Editing a helical minibinder against a Cucurbita acetyltransferase

The target was acetyltransferase At1g77540-like isoform X2 from Cucurbita, possibly a single domain of the full protein. The binding site lay across its beta strands and adjoining loops, which faced helices 1 and 3 of a 90-residue minibinder.

Target sequence: MATPNPIAGSGTNPPKIIWNDAQRRFETEDKKAYLQYVIKNQGKVIDMIHTFVPSSKRGLGLASHLCAAAFNHAAAHSLAVVPSCSYISDTFLPRNPTWNHLLYSEDKKSNL

Starting binder sequence: QSAKEKKREAEDREDKRIMLNRMNNNIRHIAQEAKKVKSKRIRRALESKVKQMRAIRARFKKAKPAEMHALVERATKPLLAGMALLQEAQ

Here is the predicted structure of the unmutated complex.
Amino acid sequence: MATPNPIAGSGTNPPKIIWNDAQRRFETEDKKAYLQYVIKNQGKVIDMIHTFVPSSKRGLGLASHLCAAAFNHAAAHSLAVVPSCSYISDTFLPRNPTWNHLLYSEDKKSNL
Amino acid sequence: QSAKEKKREAEDREDKRIMLNRMNNNIRHIAQEAKKVKSKRIRRALESKVKQMRAIRARFKKAKPAEMHALVERATKPLLAGMALLQEAQ
């Protein structure tokens, strides 16, 4: 019934993130910053393998916005997540731990 | 050469270094996994994708900043094909 109420504390417009499944990416409109993924386990697992933000776009929170878009997508499509990208495992998830419930685990694999 | 130009050049060098390192890691991963594949057909297909990725990397090493994004994007196709072949081999 009630959903978690995310804090809407930003006074800026979040960047628009485009889902480009043909290249297995979540990317900015100009395609220069992106999160690369592969799909595994017969369509049930999204492995987020790396993120890239060019130096000229640093300081805008783009890596975090790319990750948020990818995790929102995984939630909406019932995908389990493998965070192979070190930014995601070492930085994004520690700062956004509520997403940990989507992570793929061997317990889920053995029950399939 | 202005300070703004020197900063832009430094940013381009750093971006190139990061992109090249990721190309290197992707190539290494697929090449190492190809050695473990028992199917001769799949192993040869993986080696073909590694060869394609190495060719793009060779061009990337000589690339001007304007060309870098397109070459990384071009490398995505053999990478994804290689990853799909690895899943088929499991």

All structures were computer models, and every effect on binding was predicted from them rather than measured.

At the start, binder helix 1 lay against target residues H50 to S55, while helix 3 ran from target K31 and K32 past Q23 and R24 to V38 and K40. Each candidate was made from, and compared with, the best design so far, called the working design.

The first candidate, E73L, underperformed in silico. On binder helix 3, E73 had rested against target Q23 and formed a salt bridge with target K31. Leucine still touched Q23 but had no charge to offer the lysine, which probably explained the loss.

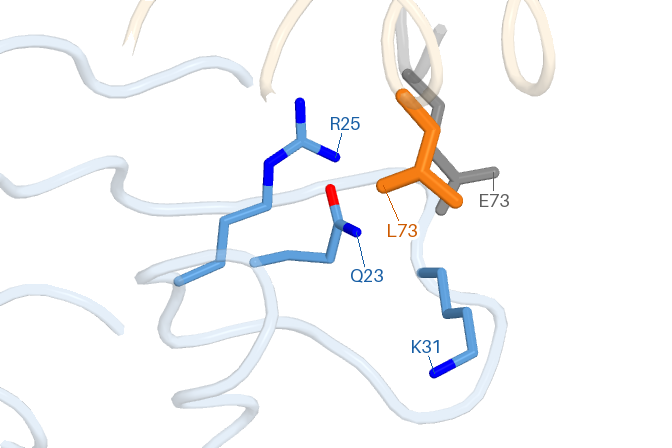
E73L is shown with the old side chain in gray, the new one in orange, and target Q23, R25 and K31 in blue. Here and below, any dashes link polar atoms that lie close in one sampled model; the text counts only contacts that most of the models share.

E73P was computed to be strongly unfavorable, and the binder could not be placed reliably on the target. Proline also removes the charge that paired with target K31, and because it lacks a backbone amide hydrogen, it may have distorted helix 3 as well.

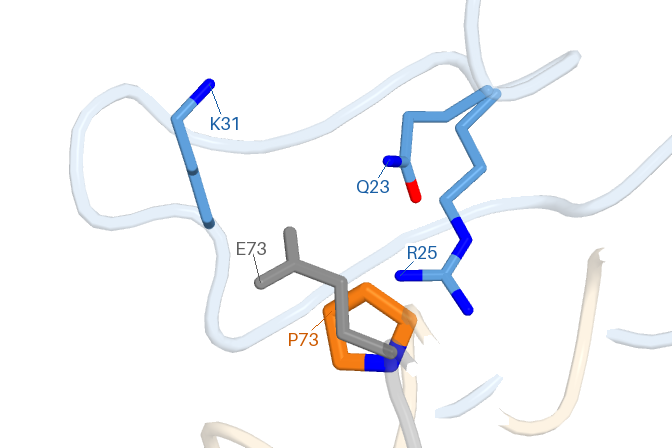
E73P is shown beside target Q23, R25 and K31.

The H69E candidate was expected to be a much weaker binder. H69, on binder helix 3, had leaned on target K31 and K32, but with glutamate no dependable complex emerged. An acid might seem well suited to neighboring lysines, so simple charge pairing did not explain the result; losing the ring may have mattered more.

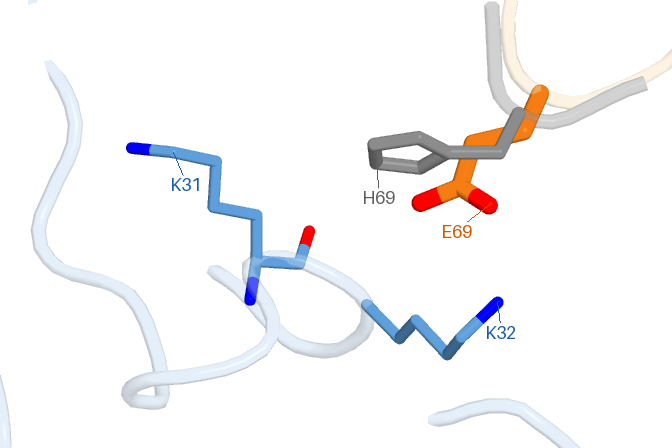
H69E is shown beside target K31 and K32.

L79M/L80W underperformed badly in silico and left the binding geometry uncertain. On binder helix 3, L79 had lacked a consistent partner, while L80 had fitted against target Q23 and R24. The bulky tryptophan may have crowded that spot, although the two edits could not be judged separately.

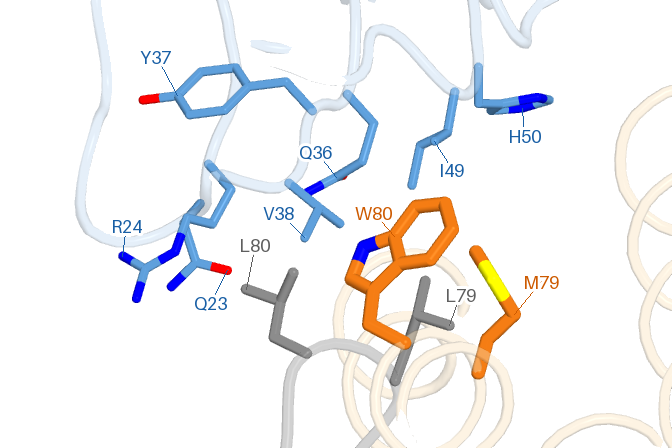
L79M/L80W is shown near target Q23, R24, V38 and I49.

L79F outperformed the starting binder in silico and became the working design. Where leucine had made no lasting contact, phenylalanine reached I49 on a target strand. Covering this hydrophobic side chain plausibly outweighed the loss of packing between binder E73 and target Q23.

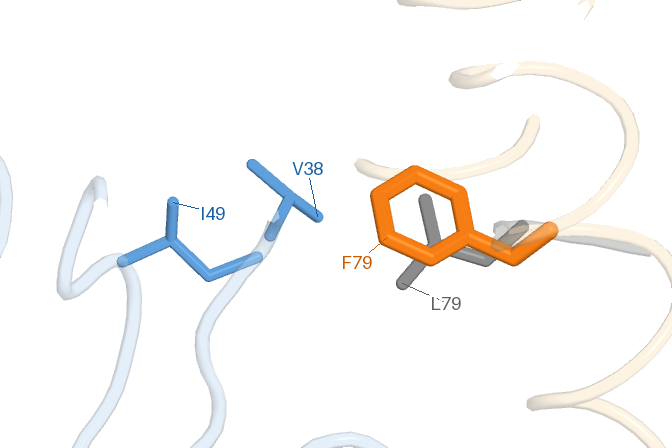
L79F is shown with target V38 and I49.

R22K/F79L was computed to be neutral and was not kept. On binder helix 1, lysine preserved arginine's contact with target H50 and its hydrogen bond to the target T51 backbone, and also met target F52. Leucine at binder position 79 only grazed target I49. The lysine may have offset the loss of the phenylalanine, but it was not tested alone.

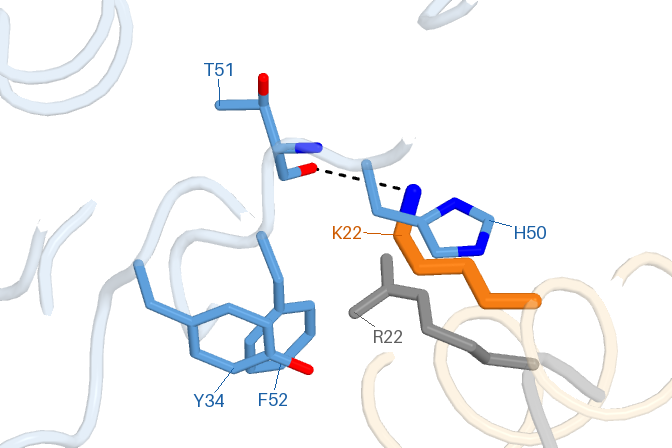
R22K is shown with target Y34, H50, T51 and F52.

With T76A, the design was expected to be a far weaker binder, and no trustworthy bound arrangement was found. T76, on binder helix 3, had touched target Q23 and hydrogen-bonded to target R25. Alanine lacks both the hydroxyl and the branched shape, and either loss could have contributed.

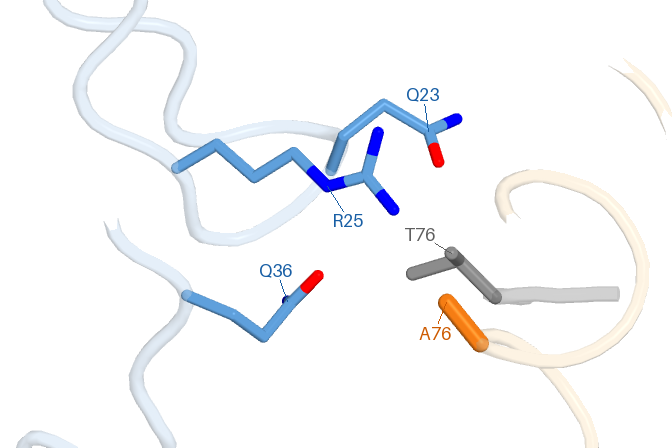
T76A is shown near target Q23, R25 and Q36.

L80I underperformed by a wide margin in silico. Isoleucine met target Q23 and R24 just as leucine had, but further along helix 3, binder Q87 lost its hydrogen bond to the target I39 backbone. Branching closer to the main chain may have changed how the helix sat, though the contacts hardly explained so large a drop.

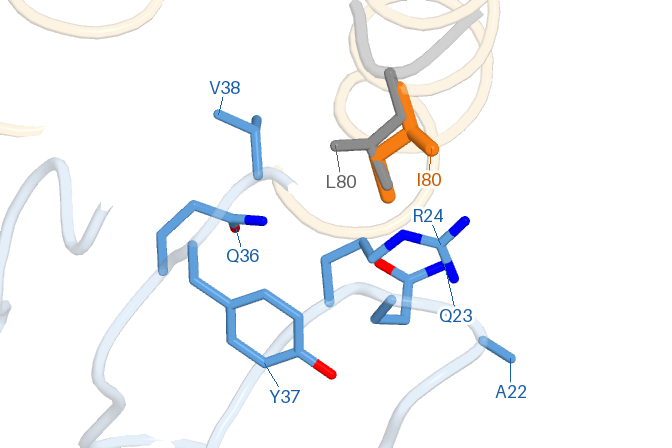
L80I is shown among target Q23, R24, Q36 and V38.

R22F was computed to be favorable and joined L79F in the working design. Arginine had touched target H50 and hydrogen-bonded to the target T51 backbone. Phenylalanine lay across target H50, T51 and F52, with its own backbone hydrogen-bonded to H50, suggesting that a ring suited this aromatic stretch of strand.

Elsewhere, binder E73 no longer sat near the like charge of target E27, which may have helped. Binder T76 lost its contacts with target Q23 and R25, so those contacts alone seemed insufficient to explain the T76A result.

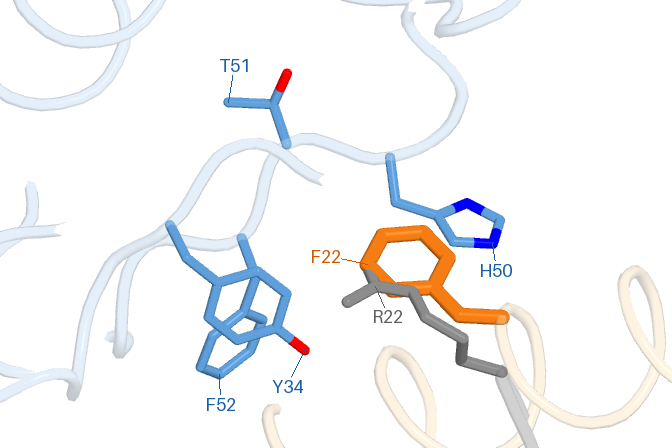
R22F is shown against target Y34, H50, T51 and F52.

F22Y/N25Y gave what was expected to be a stronger binder, and both helix 1 edits were carried forward. Binder Y22 kept the packing across target H50, T51 and F52, and traded the backbone hydrogen bond with H50 for a bond to the T51 backbone. Binder Y25 settled against target H50, which asparagine had only brushed, and binder T76 regained its hydrogen bond to target R25. Fuller coverage of the histidine was a plausible benefit, but neither edit could be credited alone.

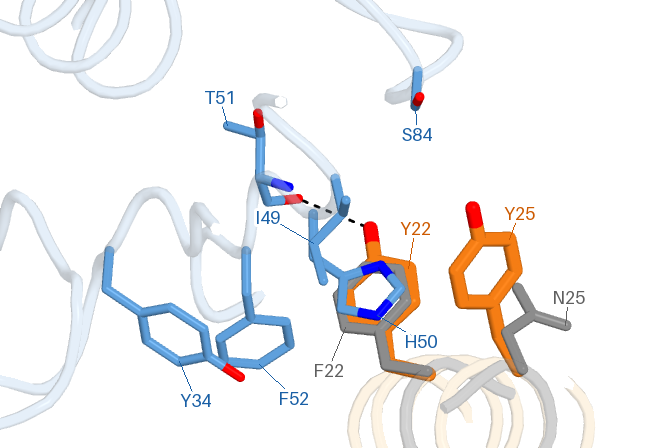
F22Y/N25Y is shown with target I49, H50, T51 and F52.

Q90N made no appreciable difference in silico and was set aside. Neither amide engaged the target consistently from the loop at the binder's end, so shortening the side chain probably had little to disturb.

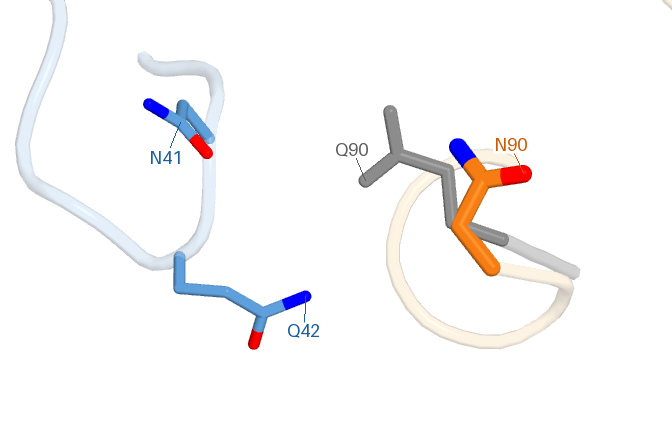
Q90N is shown with target N41 and Q42.

Y25W was expected to bind about as well as the working design, so tyrosine stayed. Tryptophan retained the contact with target H50 and extended to target I49. Either ring apparently served, and the extra reach brought no computed gain.

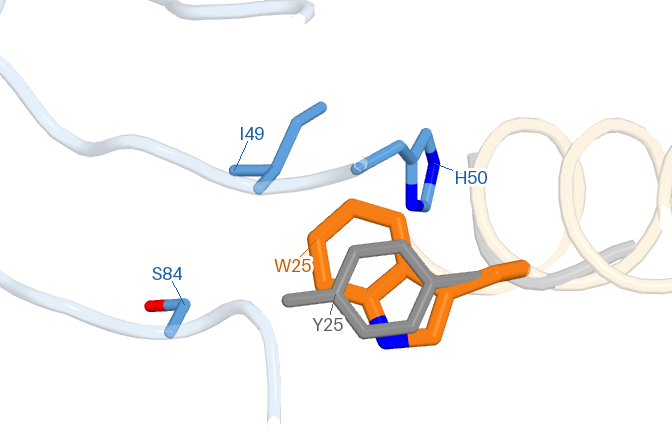
Y25W is shown near target I49, H50 and S84.

L80Y was computed to be highly unfavorable. In place of leucine's packing against target Q23 and R24, tyrosine touched target R24 and V38 and hydrogen-bonded to target Q36 and the backbones of Q23 and Y37. However, binder H69 left target K32, binder E73 lost its salt bridge with target K31, and binder T76 lost its bond to target R25. Accommodating the larger side chain seemed to have loosened the earlier turns of helix 3.

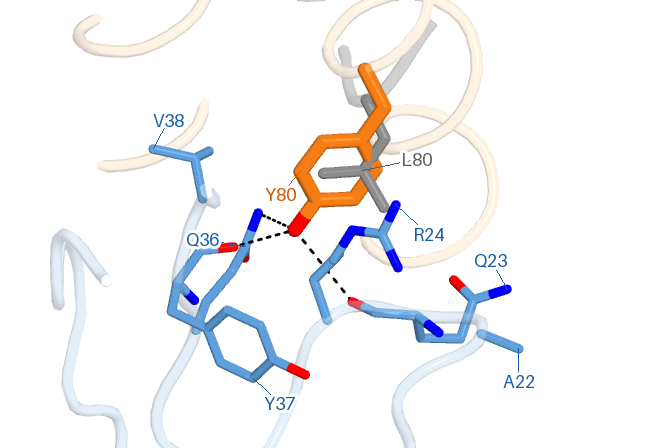
L80Y is shown among target Q23, R24, Q36, Y37 and V38.

I18T performed on a par with the working design in silico and was not adopted. Threonine, branched like isoleucine, maintained this helix 1 position's contact with target F52. Binder E11 also reached target S56, and binder E14 formed a salt bridge with target R58, but these presumably solvent-exposed additions yielded no net benefit.

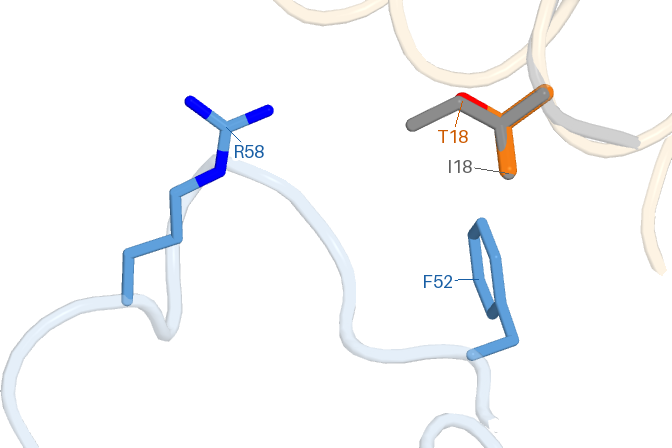
I18T is shown with target F52 and R58.

H69F was computed to be neutral, and histidine was retained. Phenylalanine gave up histidine's packing and backbone hydrogen bond with target K31, kept target K32 and gained target F52. Set beside H69E, this suggested that a ring mattered more here than the hydrogen bond.

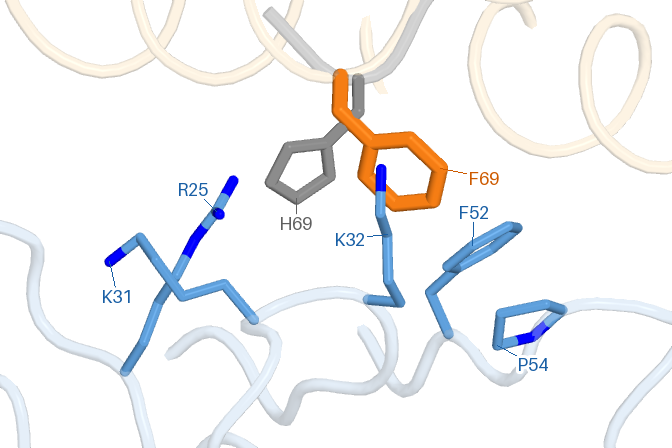
H69F is shown near target K31, K32 and F52.

N26L/M83L was expected to make a much weaker binder. N26 on binder helix 1 had hydrogen-bonded to target H50, and M83 on helix 3 had covered target V38; the leucines merely skimmed target I49 and R24, respectively. The binder shifted, bringing its Y22 to target Q36 and I49 and its Y25 to target D47, while its E11 lost packing with target S55 and its D15 with target F52 and P54. Either original residue, or both, may have held the helices in register.

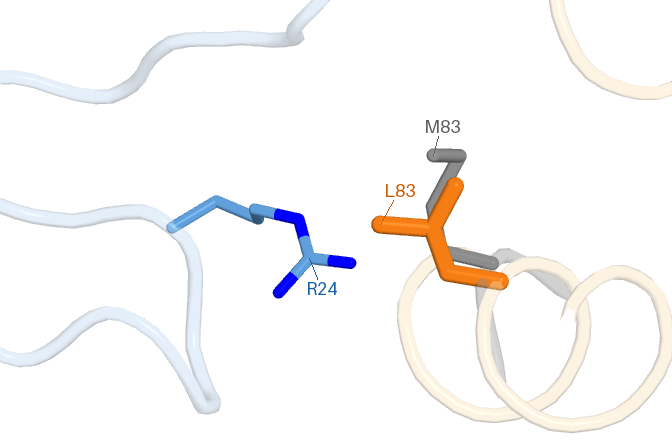
M83L is shown with target R24, with the old binder superimposed on the new pose.

E14D left predicted binding essentially unchanged and was not kept. Both acids sat on binder helix 1 at the fringe of target S55 and R58, where side-chain length appeared to matter little.

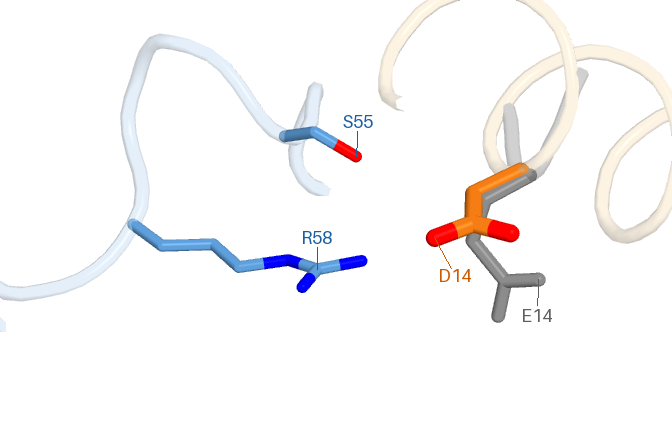
E14D is shown beside target S55 and R58.

The best design overall was R22Y/N25Y/L79F. It had a confidently modelled interface and was expected to be a far stronger binder than the starting sequence.

Final binder sequence: QSAKEKKREAEDREDKRIMLNYMNYNIRHIAQEAKKVKSKRIRRALESKVKQMRAIRARFKKAKPAEMHALVERATKPFLAGMALLQEAQ

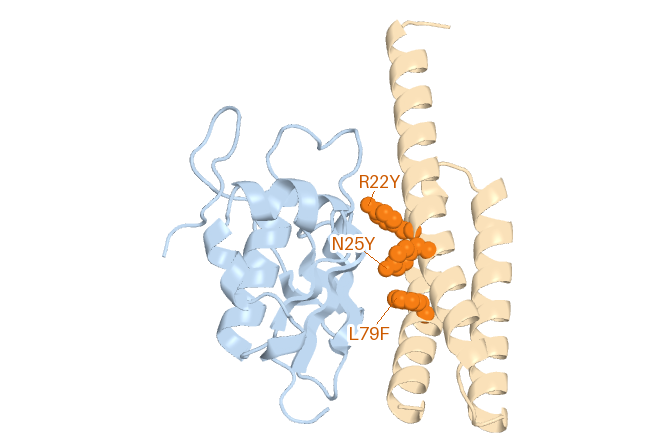
The whole final complex is shown with the target in pale blue, the binder in pale orange, and side chains that differ from the start as orange spheres.

On binder helix 1, the predictions favored aromatic side chains over the target's H50 to F52 strand, with tyrosine at position 22 accompanied by tyrosine or tryptophan at 25. Around them, the polar binder residue N26 hydrogen-bonded to target H50, binder I18 and M19 covered target F52, and binder D15 hydrogen-bonded to target S55. On binder helix 3, they favored a ring at 69, glutamate at 73 for target K31, threonine at 76 near target R25, phenylalanine at 79 over target V38 and I49, and leucine at 80 against target Q23 and R24, with binder M83 also covering V38.

The predictions argued against glutamate at binder position 69, leucine or proline at 73, alanine at 76, isoleucine or a large ring at 80, and leucines at 26 and 83 together. Modest edits at 14, 18 and 90 were tolerated without gain. Above all, they favored added aromatic packing that left both helices seated on the target.